Mutational analysis of an antibody Fv against a nucleotidyl transferase domain protein

The starting design is an antibody Fv directed at a polymerase nucleotidyl transferase domain-containing protein from Eubacteriales. All structures and binding effects described here come from computation rather than experiment.

Target sequence: MPQTSNRVNEIVRQYLSALSQNGVPIQAAYLFGSQAKGTAGPYSDIDLIVISKAFKDMPQWRRWEILGDALAEVMEPIEVRGYTPEEIDQAQKQRAGFLYEILSGPETVEYRL

Starting design: VH: QVQLQESGAEVMKPGASVKISCKATGYTLTYRAFEWMKQRPGGGLEYIGEIFPELDRTYYNEKFKGKATFTADTSSNTAYMQLSSLTSEDSAVYYCARTERGETYWGQGTTLTVSS VL: DIELTQSPATLSVTPGDSVSLSCRASQSVEGFLHWYQQKSHEPPRLLIKYASRLASGIPSRFSGSGSGTDFTLSINSVETEDFGMYFCGQKYDYTITFGGGTKLEIK

In silico complex, binder last:
């Protein structure tokens, strides 16, 4: 069972809204790590993955810049990474690695817009 | 709220090297790139590349590989671009830029004149 | 590299006119197209980010639209301070590229 607080859910949705306003269509997002497991301390980061087709053929540092620009609209420390739907499909096919473990994690929280 | 201060104008001879600095001051964030651009007289902007000082990562536009070399000093929040083997085609205004909180800040520009 | 083609090269207008500037990309840059203003003897400054969002401190008479390959910057009721060069630039690809610019000048 997810143990994410209402505060964290509000912050995540506010962030995703800001990102969408910058023209990033969001296919899905995933909250993972201590916030998703209910083990977060008072200084724990919010760990987030964003899935967008807009990242297609985009180098990782451009994705970092775009994701970071939206953080200016949220007053909380979010550690965010961006992937394409194709990269997610490839991770599921490989059944190994960071993305696969997050996507298959029983405590991972999914956001759809 | 963020300012980028570049080093002053340079007049150089062909074959020499020059090092241009860009110091960021004000309310700056970490993990941001210093981008470098070239603008020839009457011309458009040309991206040279960028450095992420905290990540020790550089990217160079293929056209400038071997011409430009980036370094940085994180303690002084200063980026450097060295241009080598100068020719008259290197005469231009050189800008650094930095995007923070969705806003892009530009240095005042460094005019380089290479005269034979 | 992704080429950006701006048109027209020059617009001559009277203050109060409304104008539109075009930027066309050689391939899709999605919404990651930005507009910059550069006045004589000054560095560029960010005007519009992400095709349609105003940068901080930019008057609401400026607006941007488009996505993919076709982008427009509009100025409603040009003011004397608006004369200068306008560049589009894309931050989608590994190599950032800029359009050749549109000069907005007084008639």
């Amino acid at each position: 069972m997810p143990q994410t607080s209402n505060r964290v859910n509000e912050i995540v949705r506010q962030y995703l809204s800001a990102l969408s306003q910058n023209g990033v269509p969001i296919q899905a997002a995933y909250l993972f790590g201590s916030q998703a497991k209910g083990t977060a301390g008072p200084y724990s980061d919010i760990d987030l993955i964003v899935i967008s087709k807009a990242f297609k053929d985009m180098p990782q540092w451009r994705r970092w810049e775009i994701l970071g620009d939206a953080l200016a609209e949220v007053m909380e420390p979010i550690e965010v990474r961006g992937y394409t739907p194709e990269e997610i499909d490839q991770a599921q096919k490989q059944r190994a690695g960071f993305l696969y473990e997050i996507l298959s994690g029983p405590e991972t929280v999914e956001y759809r817009l | 709220q963020v300012q980028l201060q570049e080093s002053g104008a340079e007049v150089m001879k062909p074959g020499a090297s020059v090092k241009i600095s860009c110091k960021a001051t004000g309310y700056t964030l970490t993990y941001r790139a210093f981008e470098w651009m070239k603008q020839r007289p009457g011309g458009g902007l040309e991206y040279i590349g960028e450095i992420f000082p905290e990540l020790d990562r550089t990217y160079y536009n293929e056209k400038f590989k071997g011409k430009a070399t980036f370094t940085a000093d994180t303690s002084s929040n200063t980026a450097y671009m060295q241009l080598s083997s100068l020719t008259s085609e290197d005469s231009a205004v050189y800008y650094c830029a930095r995007t923070e909180r969705g806003e892009t800040y530009w240095g005042q520009g460094t005019t380089l004149t290479v005269s034979s | 590299d992704i080429e950006l083609t701006q048109s027209p090269a020059t617009l001559s207008v009277t203050p109060g006119d409304s104008v539109s500037l075009s930027c066309r990309a050689s391939q899709s840059v999605e919404g990651f197209l930005h507009w910059y203003q550069q006045k004589s003897h000054e560095p560029p400054r960010l005007l519009i980010k992400y095709a349609s969002r105003l940068a901080s401190g930019i008057p609401s008479r400026f607006s941007g639209s488009g996505s993919g390959t076709d982008f427009t910057l509009s100025i409603n009721s040009v003011e004397t301070e608006d004369f200068g060069m306008y560049f589009c630039g894309q931050k989608y690809d590994y190599t950032i590229t800029f359009g050749g610019g549109t000069k907005l000048e007084i008639k």

Residues are numbered sequentially along each chain. Binder residues carry HC (heavy chain) or LC (light chain), and unprefixed residues belong to the target.

The Fv sits against a helical stretch running from Trp61 to Glu73, the loop before it, and a neighbouring patch around Asn22. CDR-H2 and CDR-L3 converge on Trp61 and Arg62, where HC Glu50 forms a salt bridge to the arginine. CDR-L1 covers a nonpolar patch beside Ile66, while CDR-L2 and CDR-H3 meet the acidic end of the helix around Asp69. Each mutant is compared with its parent, the best design up to that point.

1. LC Y92I replaces a CDR-L3 tyrosine that hydrogen-bonds to the backbone of Lys56 and rests against Met58. The mutation is likely a major setback, and the starting design is retained. The mutant cannot be placed reliably on the target. Isoleucine lacks both the reach and the hydroxyl of tyrosine, which may matter with the surrounding residues as they stand.

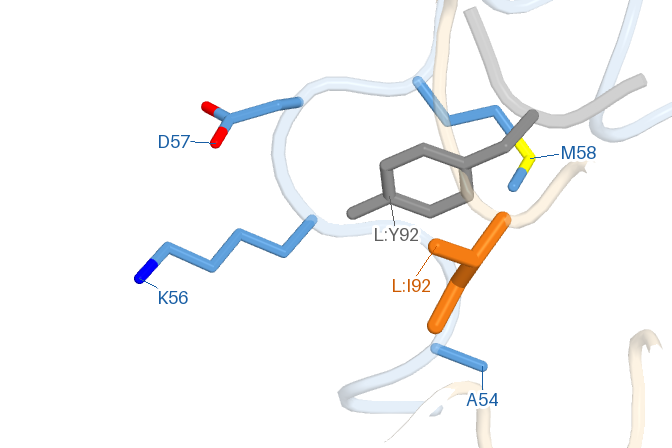
LC Y92I is shown near Ala54, Lys56, Asp57 and Met58, with the old side chain in gray, the new one in orange and target residues in blue. The close-ups each come from a single predicted structure, whose polar contacts are dashed; the text follows the consensus of the predictions, so the two can differ.

2. LC K91R/Y92I pairs the same tyrosine replacement with a change to a lysine that only grazes Arg62. With both introduced, the predicted affinity falls steeply, and the parent stands. Again no dependable binding mode emerges. Since Y92I alone behaves similarly, the arginine offers no evident rescue, and its own effect is unresolved.

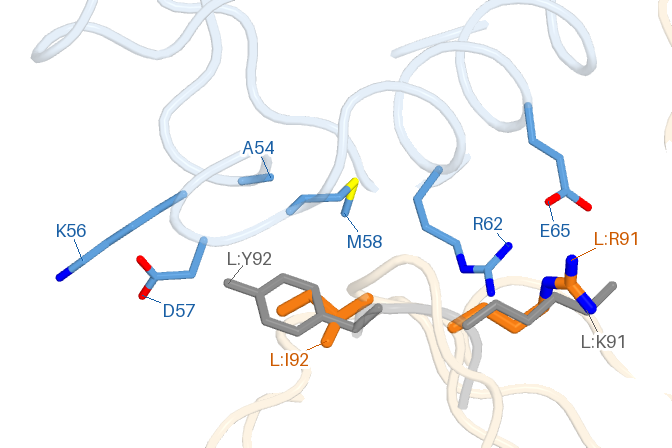
LC K91R/Y92I is overlaid on the parent's pose, with Lys56, Met58, Arg62 and Glu65 among the target residues drawn.

3. HC E35N neutralises a CDR-H1 glutamate lying close to the like-charged Glu65. The asparagine form is predicted to perform far worse than the parent and is dropped. Its position on the target is uncertain. Relieving repulsion would ordinarily help, so the contacts do not explain this result; the glutamate may instead support the Fv's own loops.

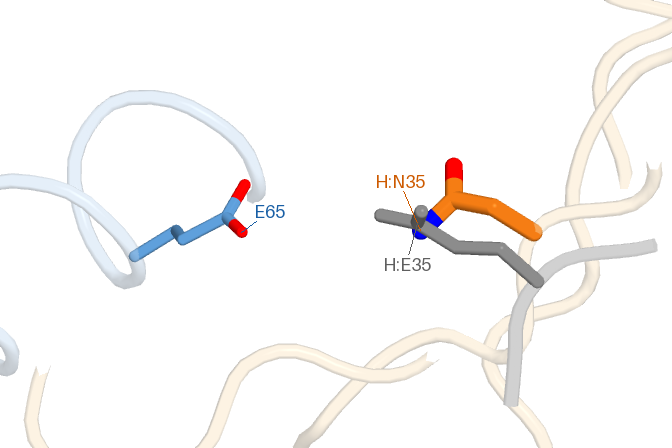
HC E35N is shown beside Glu65.

4. HC G102H adds a side chain to a CDR-H3 glycine whose backbone hydrogen-bonds to Asp69. It leaves the modelled hold on the target much looser, so glycine stays. No well-defined complex is obtained. The loop may approach the helix too closely to admit a ring, or may need a backbone shape that glycine adopts most easily.

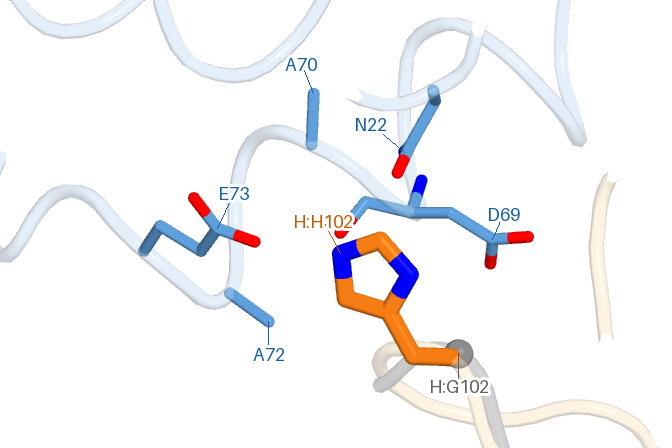
HC G102H is overlaid on the parent's pose near Asn22, Asp69, Ala72 and Glu73.

5. HC T58I/LC D93Y changes a CDR-H2 threonine with no persistent target contact and a CDR-L3 aspartate whose backbone hydrogen-bonds to Arg62. The predicted complex appears more stable, and this mutant becomes the parent. HC Ile58 remains out of contact, while LC Tyr93 lies against Asp57. LC Tyr92 also meets Asp57 and moves its hydrogen bond from the backbone of Lys56 to that of Ala54. Exchanging an acid for a ring near Asp57 plausibly helps, although the mutations are not tested separately.

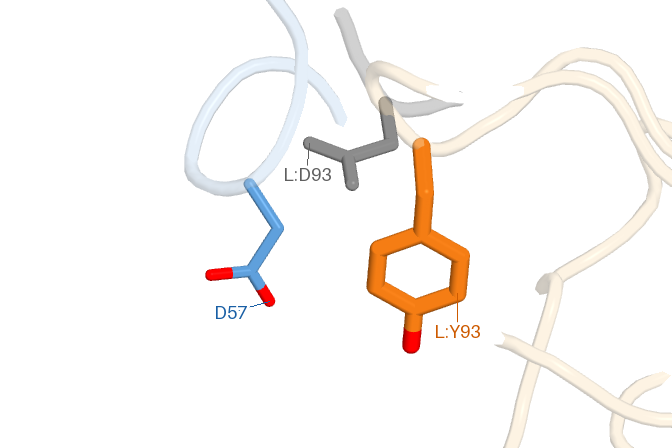
LC D93Y is shown beside Asp57.

6. HC F52W enlarges a CDR-H2 ring that, in this parent, contacts Trp61 and Glu65. It is likely an improvement and is carried forward. HC Trp52 keeps Trp61 and engages Trp64 in place of Glu65. The broader indole probably suits these tryptophans, which lie about one helical turn apart, by burying more aromatic surface.

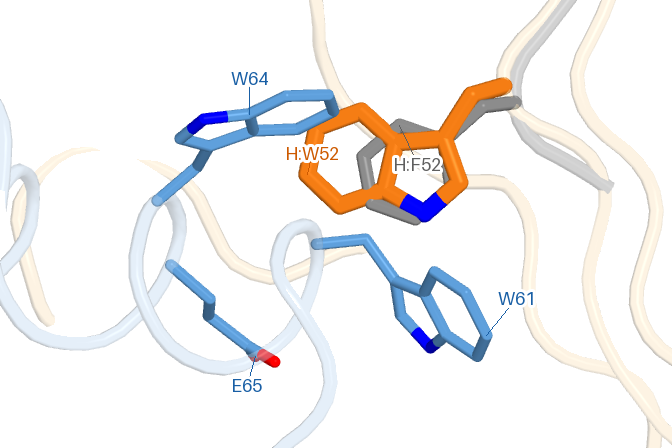
HC F52W is shown with Trp61, Trp64 and Glu65.

7. HC Y59R/LC Y93E substitutes charged residues for tyrosines that rest on Trp61 and Asp57, respectively. Computed affinity drops sharply, and neither mutation is kept. The mutant has no trustworthy placement. Losing the ring on Trp61 or returning an acid to the vicinity of Asp57 could each be responsible.

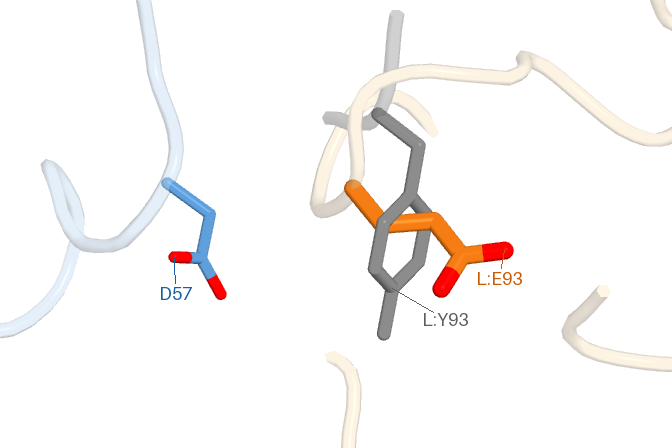
LC Y93E is shown beside Asp57.

8. LC F32N alters the CDR-L1 phenylalanine seated among Val24, Ala54, Met58 and Ile66. This form is expected to bind far worse than the parent and is discarded. The asparagine only brushes Met58 and Ile66. A salt bridge from HC Arg32 to Asp69 and packing of LC Glu30 on Ala54 appear, but do not compensate. A small polar amide probably leaves this hydrophobic patch poorly covered.

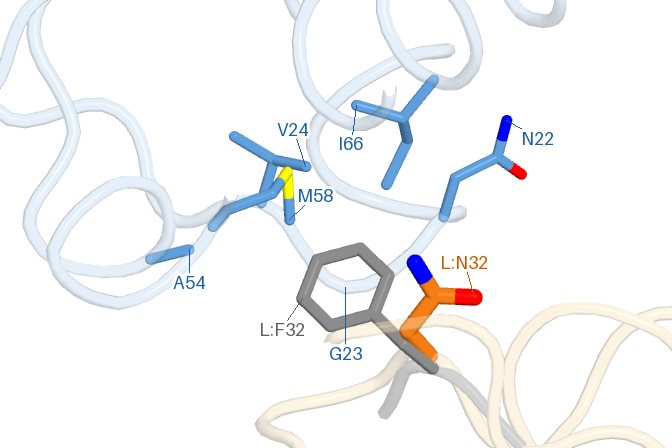
LC F32N is shown with Val24, Ala54, Met58 and Ile66 among the surrounding target residues.

9. LC Y50F/Y93N/Y94F changes three tyrosines. LC Tyr50 contacts Asn22 and hydrogen-bonds to Asp69, LC Tyr93 lies on Asp57, and LC Tyr94 covers Pro59 and Trp61 while its backbone bonds to Arg62. The predicted grip becomes much looser, and the parent is unchanged. No binding geometry can be assigned with confidence. Loss of the hydroxyl facing Asp69 is a plausible cause, but cannot be separated from the CDR-L3 changes.

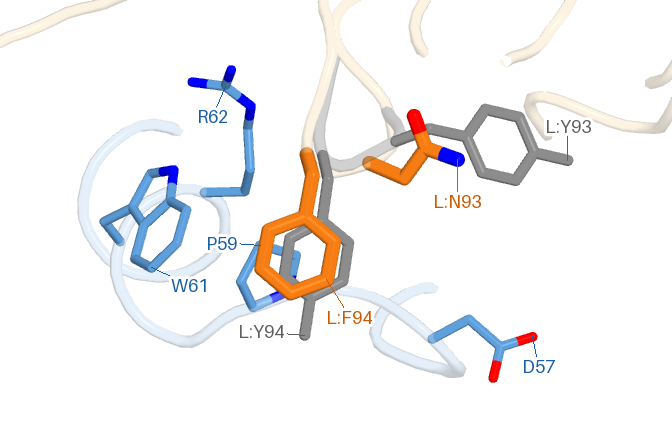
LC Y93N/Y94F is shown with Asp57, Pro59, Trp61 and Arg62.

10. HC G102I revisits the CDR-H3 glycine, now only in marginal contact with Asp69. The modelled complex appears less stable than the parent, which is retained. Isoleucine also scarcely reaches Asp69. Elsewhere, HC Arg101 gains Ala72, LC Lys49 pairs with Asp69 and LC Tyr92 bonds to the Lys56 backbone, while LC Arg53 loses Gln21. As with histidine, added bulk may disturb how the loop settles against the helix.

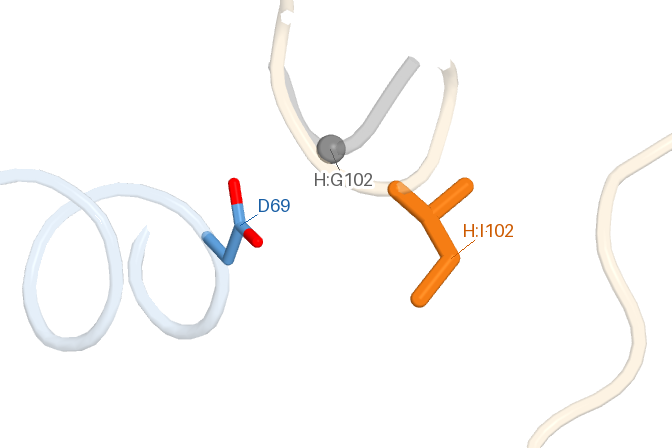
HC G102I is shown beside Asp69.

11. LC Y50P/R53V changes the CDR-L2 tyrosine that meets Asn22 and Asp69, together with an arginine that rests on Gln21, hydrogen-bonds to Asn22 and forms a salt bridge with Glu73. The pair is likely a severe setback and is not adopted. The mutant's orientation is unresolved. Neither new side chain can supply those polar bonds, and proline may also distort the loop.

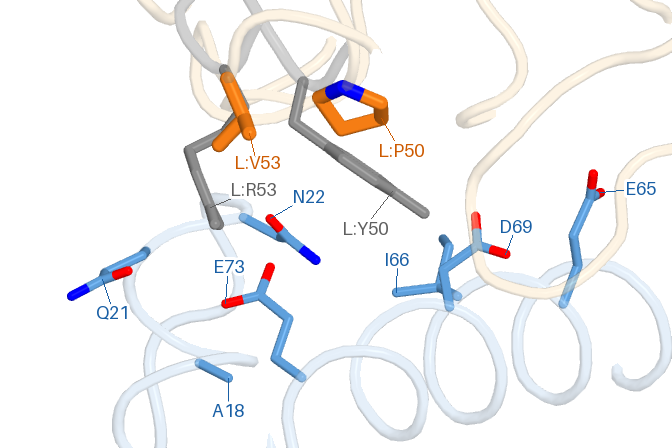
LC Y50P/R53V is overlaid on the parent's pose near Gln21, Asn22, Asp69 and Glu73.

12. LC Y93G removes the ring that lies against Asp57. Predicted affinity holds roughly steady, so the parent keeps its tyrosine. The glycine backbone hydrogen-bonds to Arg62, while LC Tyr92 leaves Asp57 and switches its bond from the Ala54 backbone back to Lys56. The recovered bond to Arg62 may offset the lost packing. The ring is dispensable here, suggesting that any benefit from D93Y came partly from removing the acid.

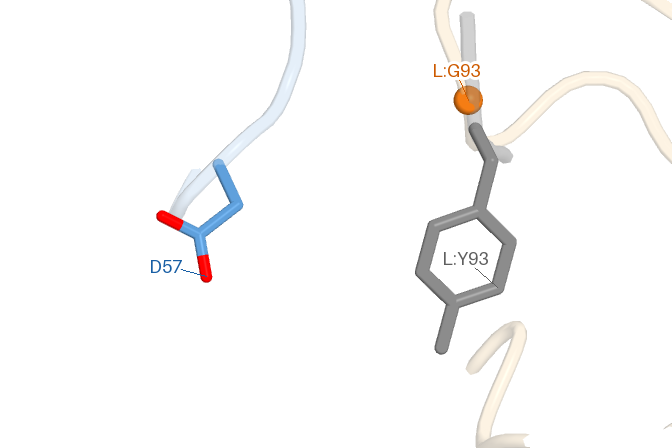
LC Y93G is shown beside Asp57.

13. LC Y92I is now made in a parent where LC Tyr92 hydrogen-bonds to the Ala54 backbone and contacts Ala54, Asp57 and Met58. This form is predicted to outperform the parent and replaces it. The isoleucine makes only glancing contact with Met58 and Arg62, so its contacts do not explain the gain. The reversal from the first mutant must reflect the background, which now includes HC F52W/T58I and LC D93Y. A smaller residue may fit better beside LC Tyr93.

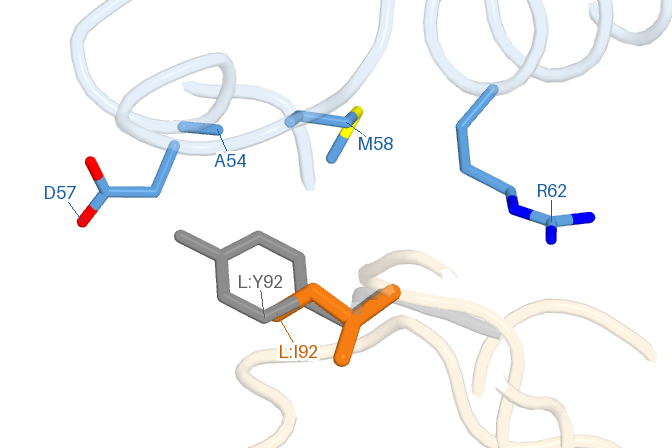
LC Y92I is shown with Ala54, Asp57, Met58 and Arg62.

14. HC L55V/D56G/R57L remodels CDR-H2, where the leucine contacts Trp64, the aspartate has no lasting target partner and the arginine lies on Trp61. The computed hold tightens, and all three mutations enter the parent. HC Val55 and HC Leu57 keep the respective tryptophan contacts, and HC Gly56 stays clear of the target. HC Tyr47 gains a hydrogen bond to Arg62, and HC Thr99 both contacts and hydrogen-bonds to Glu65. A less charged loop may seat better on the aromatic surface, though no single mutation can be credited.

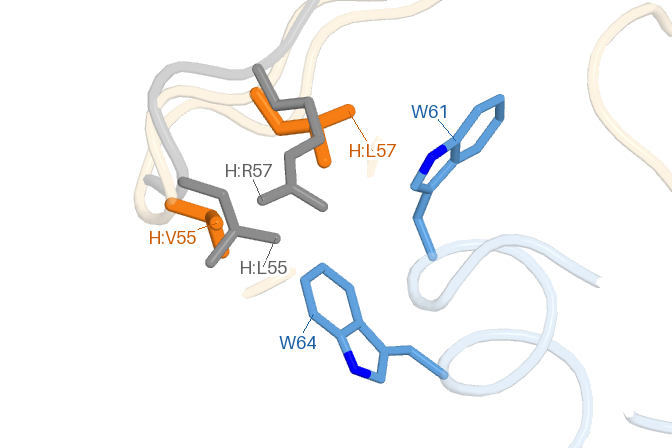
HC L55V/R57L is shown with Trp61 and Trp64.

15. LC K91R/Y93G changes a lysine that now forms a salt bridge with Glu65 and a tyrosine that lies on Asp57 while bonding to Arg62 through its backbone. The predicted complex appears less stable, and the parent stands. The salt bridge and backbone bond survive, but LC Arg91 sits close to the like-charged Arg62 and glycine gives up the Asp57 packing. HC Thr99 also loses Glu65, and LC Tyr50 loses Ile66. Either charge repulsion or the missing ring could contribute.

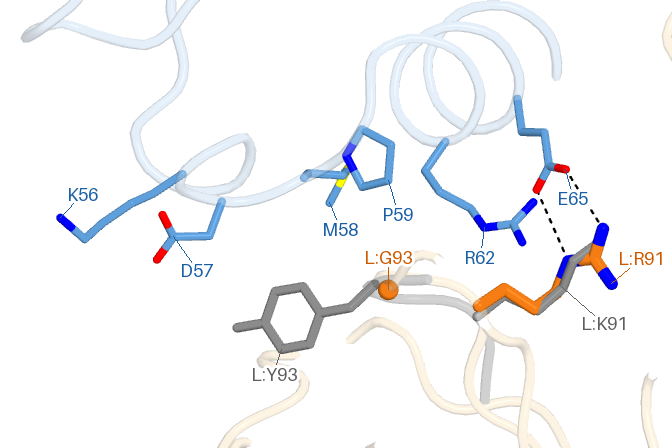
LC K91R/Y93G is shown with Asp57, Arg62 and Glu65 among the nearby target residues.

16. LC Y93A alone trims the same tyrosine, with its Asp57 packing and backbone bond to Arg62. It is likely a setback and is not kept. Alanine preserves the bond but not the packing, and LC Ile92 closes onto Met58. The ring may matter more here than in mutant 12, because the parent already has the Arg62 bond and no longer has a neighbouring tyrosine. Alanine may also simply suit the loop less well than glycine.

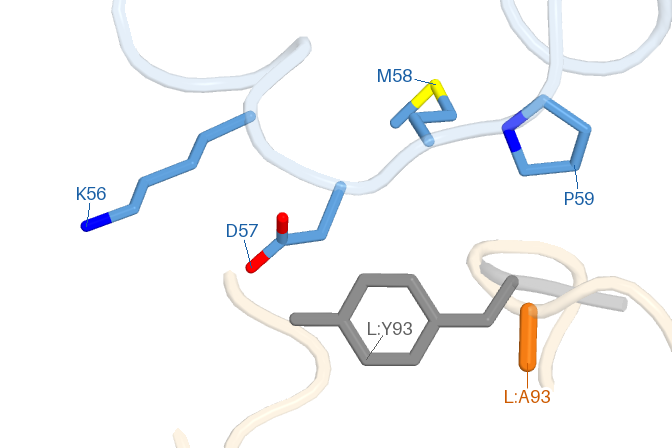
LC Y93A is shown with Lys56, Asp57, Met58 and Pro59.

17. LC F32R/Y50F replaces the phenylalanine on Val24, Ala54, Met58 and Ile66, and the tyrosine that contacts Asn22 and Ile66 and hydrogen-bonds to Asp69. Modelled affinity falls a long way, and both mutations are rejected. No convincing arrangement on the target is found. A charge on the nonpolar patch would be consistent with the cost of F32N, although the missing hydroxyl may add to the loss.

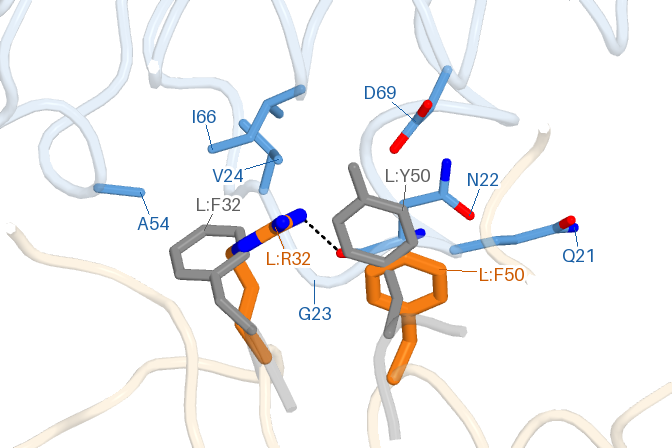
LC F32R/Y50F is shown with Asn22, Val24, Ala54, Ile66 and Asp69 among the target residues drawn.

18. HC W52F/LC I92Y restores the starting residues in place of a tryptophan on Trp61 and Trp64 and an isoleucine that lightly touches Met58, Pro59 and Arg62. This form is predicted to perform far worse than the parent, which remains. HC Phe52 still reaches both tryptophans, and LC Tyr92 bonds to the backbones of Ala54 and Lys56 and contacts Asp57 and Met58, but HC Tyr47 loses its bond to Arg62. The outcome agrees with mutants 6 and 13, and shows that added contacts need not improve predicted binding.

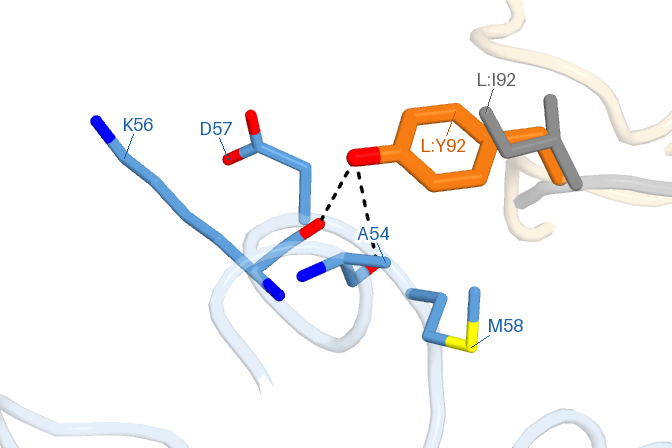
LC I92Y is shown with Ala54, Lys56, Asp57 and Met58.

The best design overall is mutant 14, carrying HC F52W/L55V/D56G/R57L/T58I and LC Y92I/D93Y. It is predicted to bind far better than the starting design, through a confidently modelled interface.

Final design: VH: QVQLQESGAEVMKPGASVKISCKATGYTLTYRAFEWMKQRPGGGLEYIGEIWPEVGLIYYNEKFKGKATFTADTSSNTAYMQLSSLTSEDSAVYYCARTERGETYWGQGTTLTVSS VL: DIELTQSPATLSVTPGDSVSLSCRASQSVEGFLHWYQQKSHEPPRLLIKYASRLASGIPSRFSGSGSGTDFTLSINSVETEDFGMYFCGQKIYYTITFGGGTKLEIK

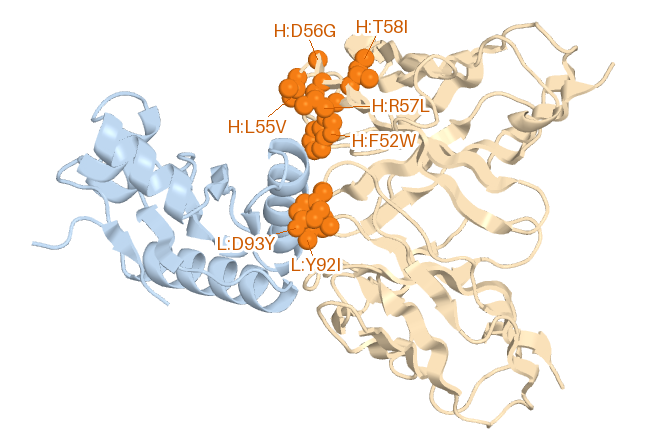
The final complex is shown with the target in pale blue, the binder in pale orange and side chains that differ from the start as orange spheres.

The predictions favor nonpolar cover for the target's hydrophobic patches. Trp61 and Trp64 suit a large ring at HC 52, supported in the best design by HC Val55, HC Leu57, HC Tyr59 and LC Tyr94. The patch formed by Val24, Ala54, Met58 and Ile66 suits phenylalanine at LC 32. Beside Asp57 and Met58, the favored combination is LC Ile92 with LC Tyr93, although the isoleucine helps only once other mutations are present.

The target's charged residues are met by complementary partners: HC Glu50 and HC Tyr47 at Arg62, LC Lys91 and HC Thr99 at Glu65, LC Tyr50 at Asp69, and LC Arg53 at Glu73. These assignments rest on modelled contacts and combined mutations rather than isolated tests. The predictions also favor keeping HC Gly102 and, despite its proximity to Glu65, HC Glu35. They argue against polar or charged residues at LC 32, bulk at HC 102 and, more tentatively, an acid at LC 93, arginine at LC 91 or loss of the polar groups on CDR-L2.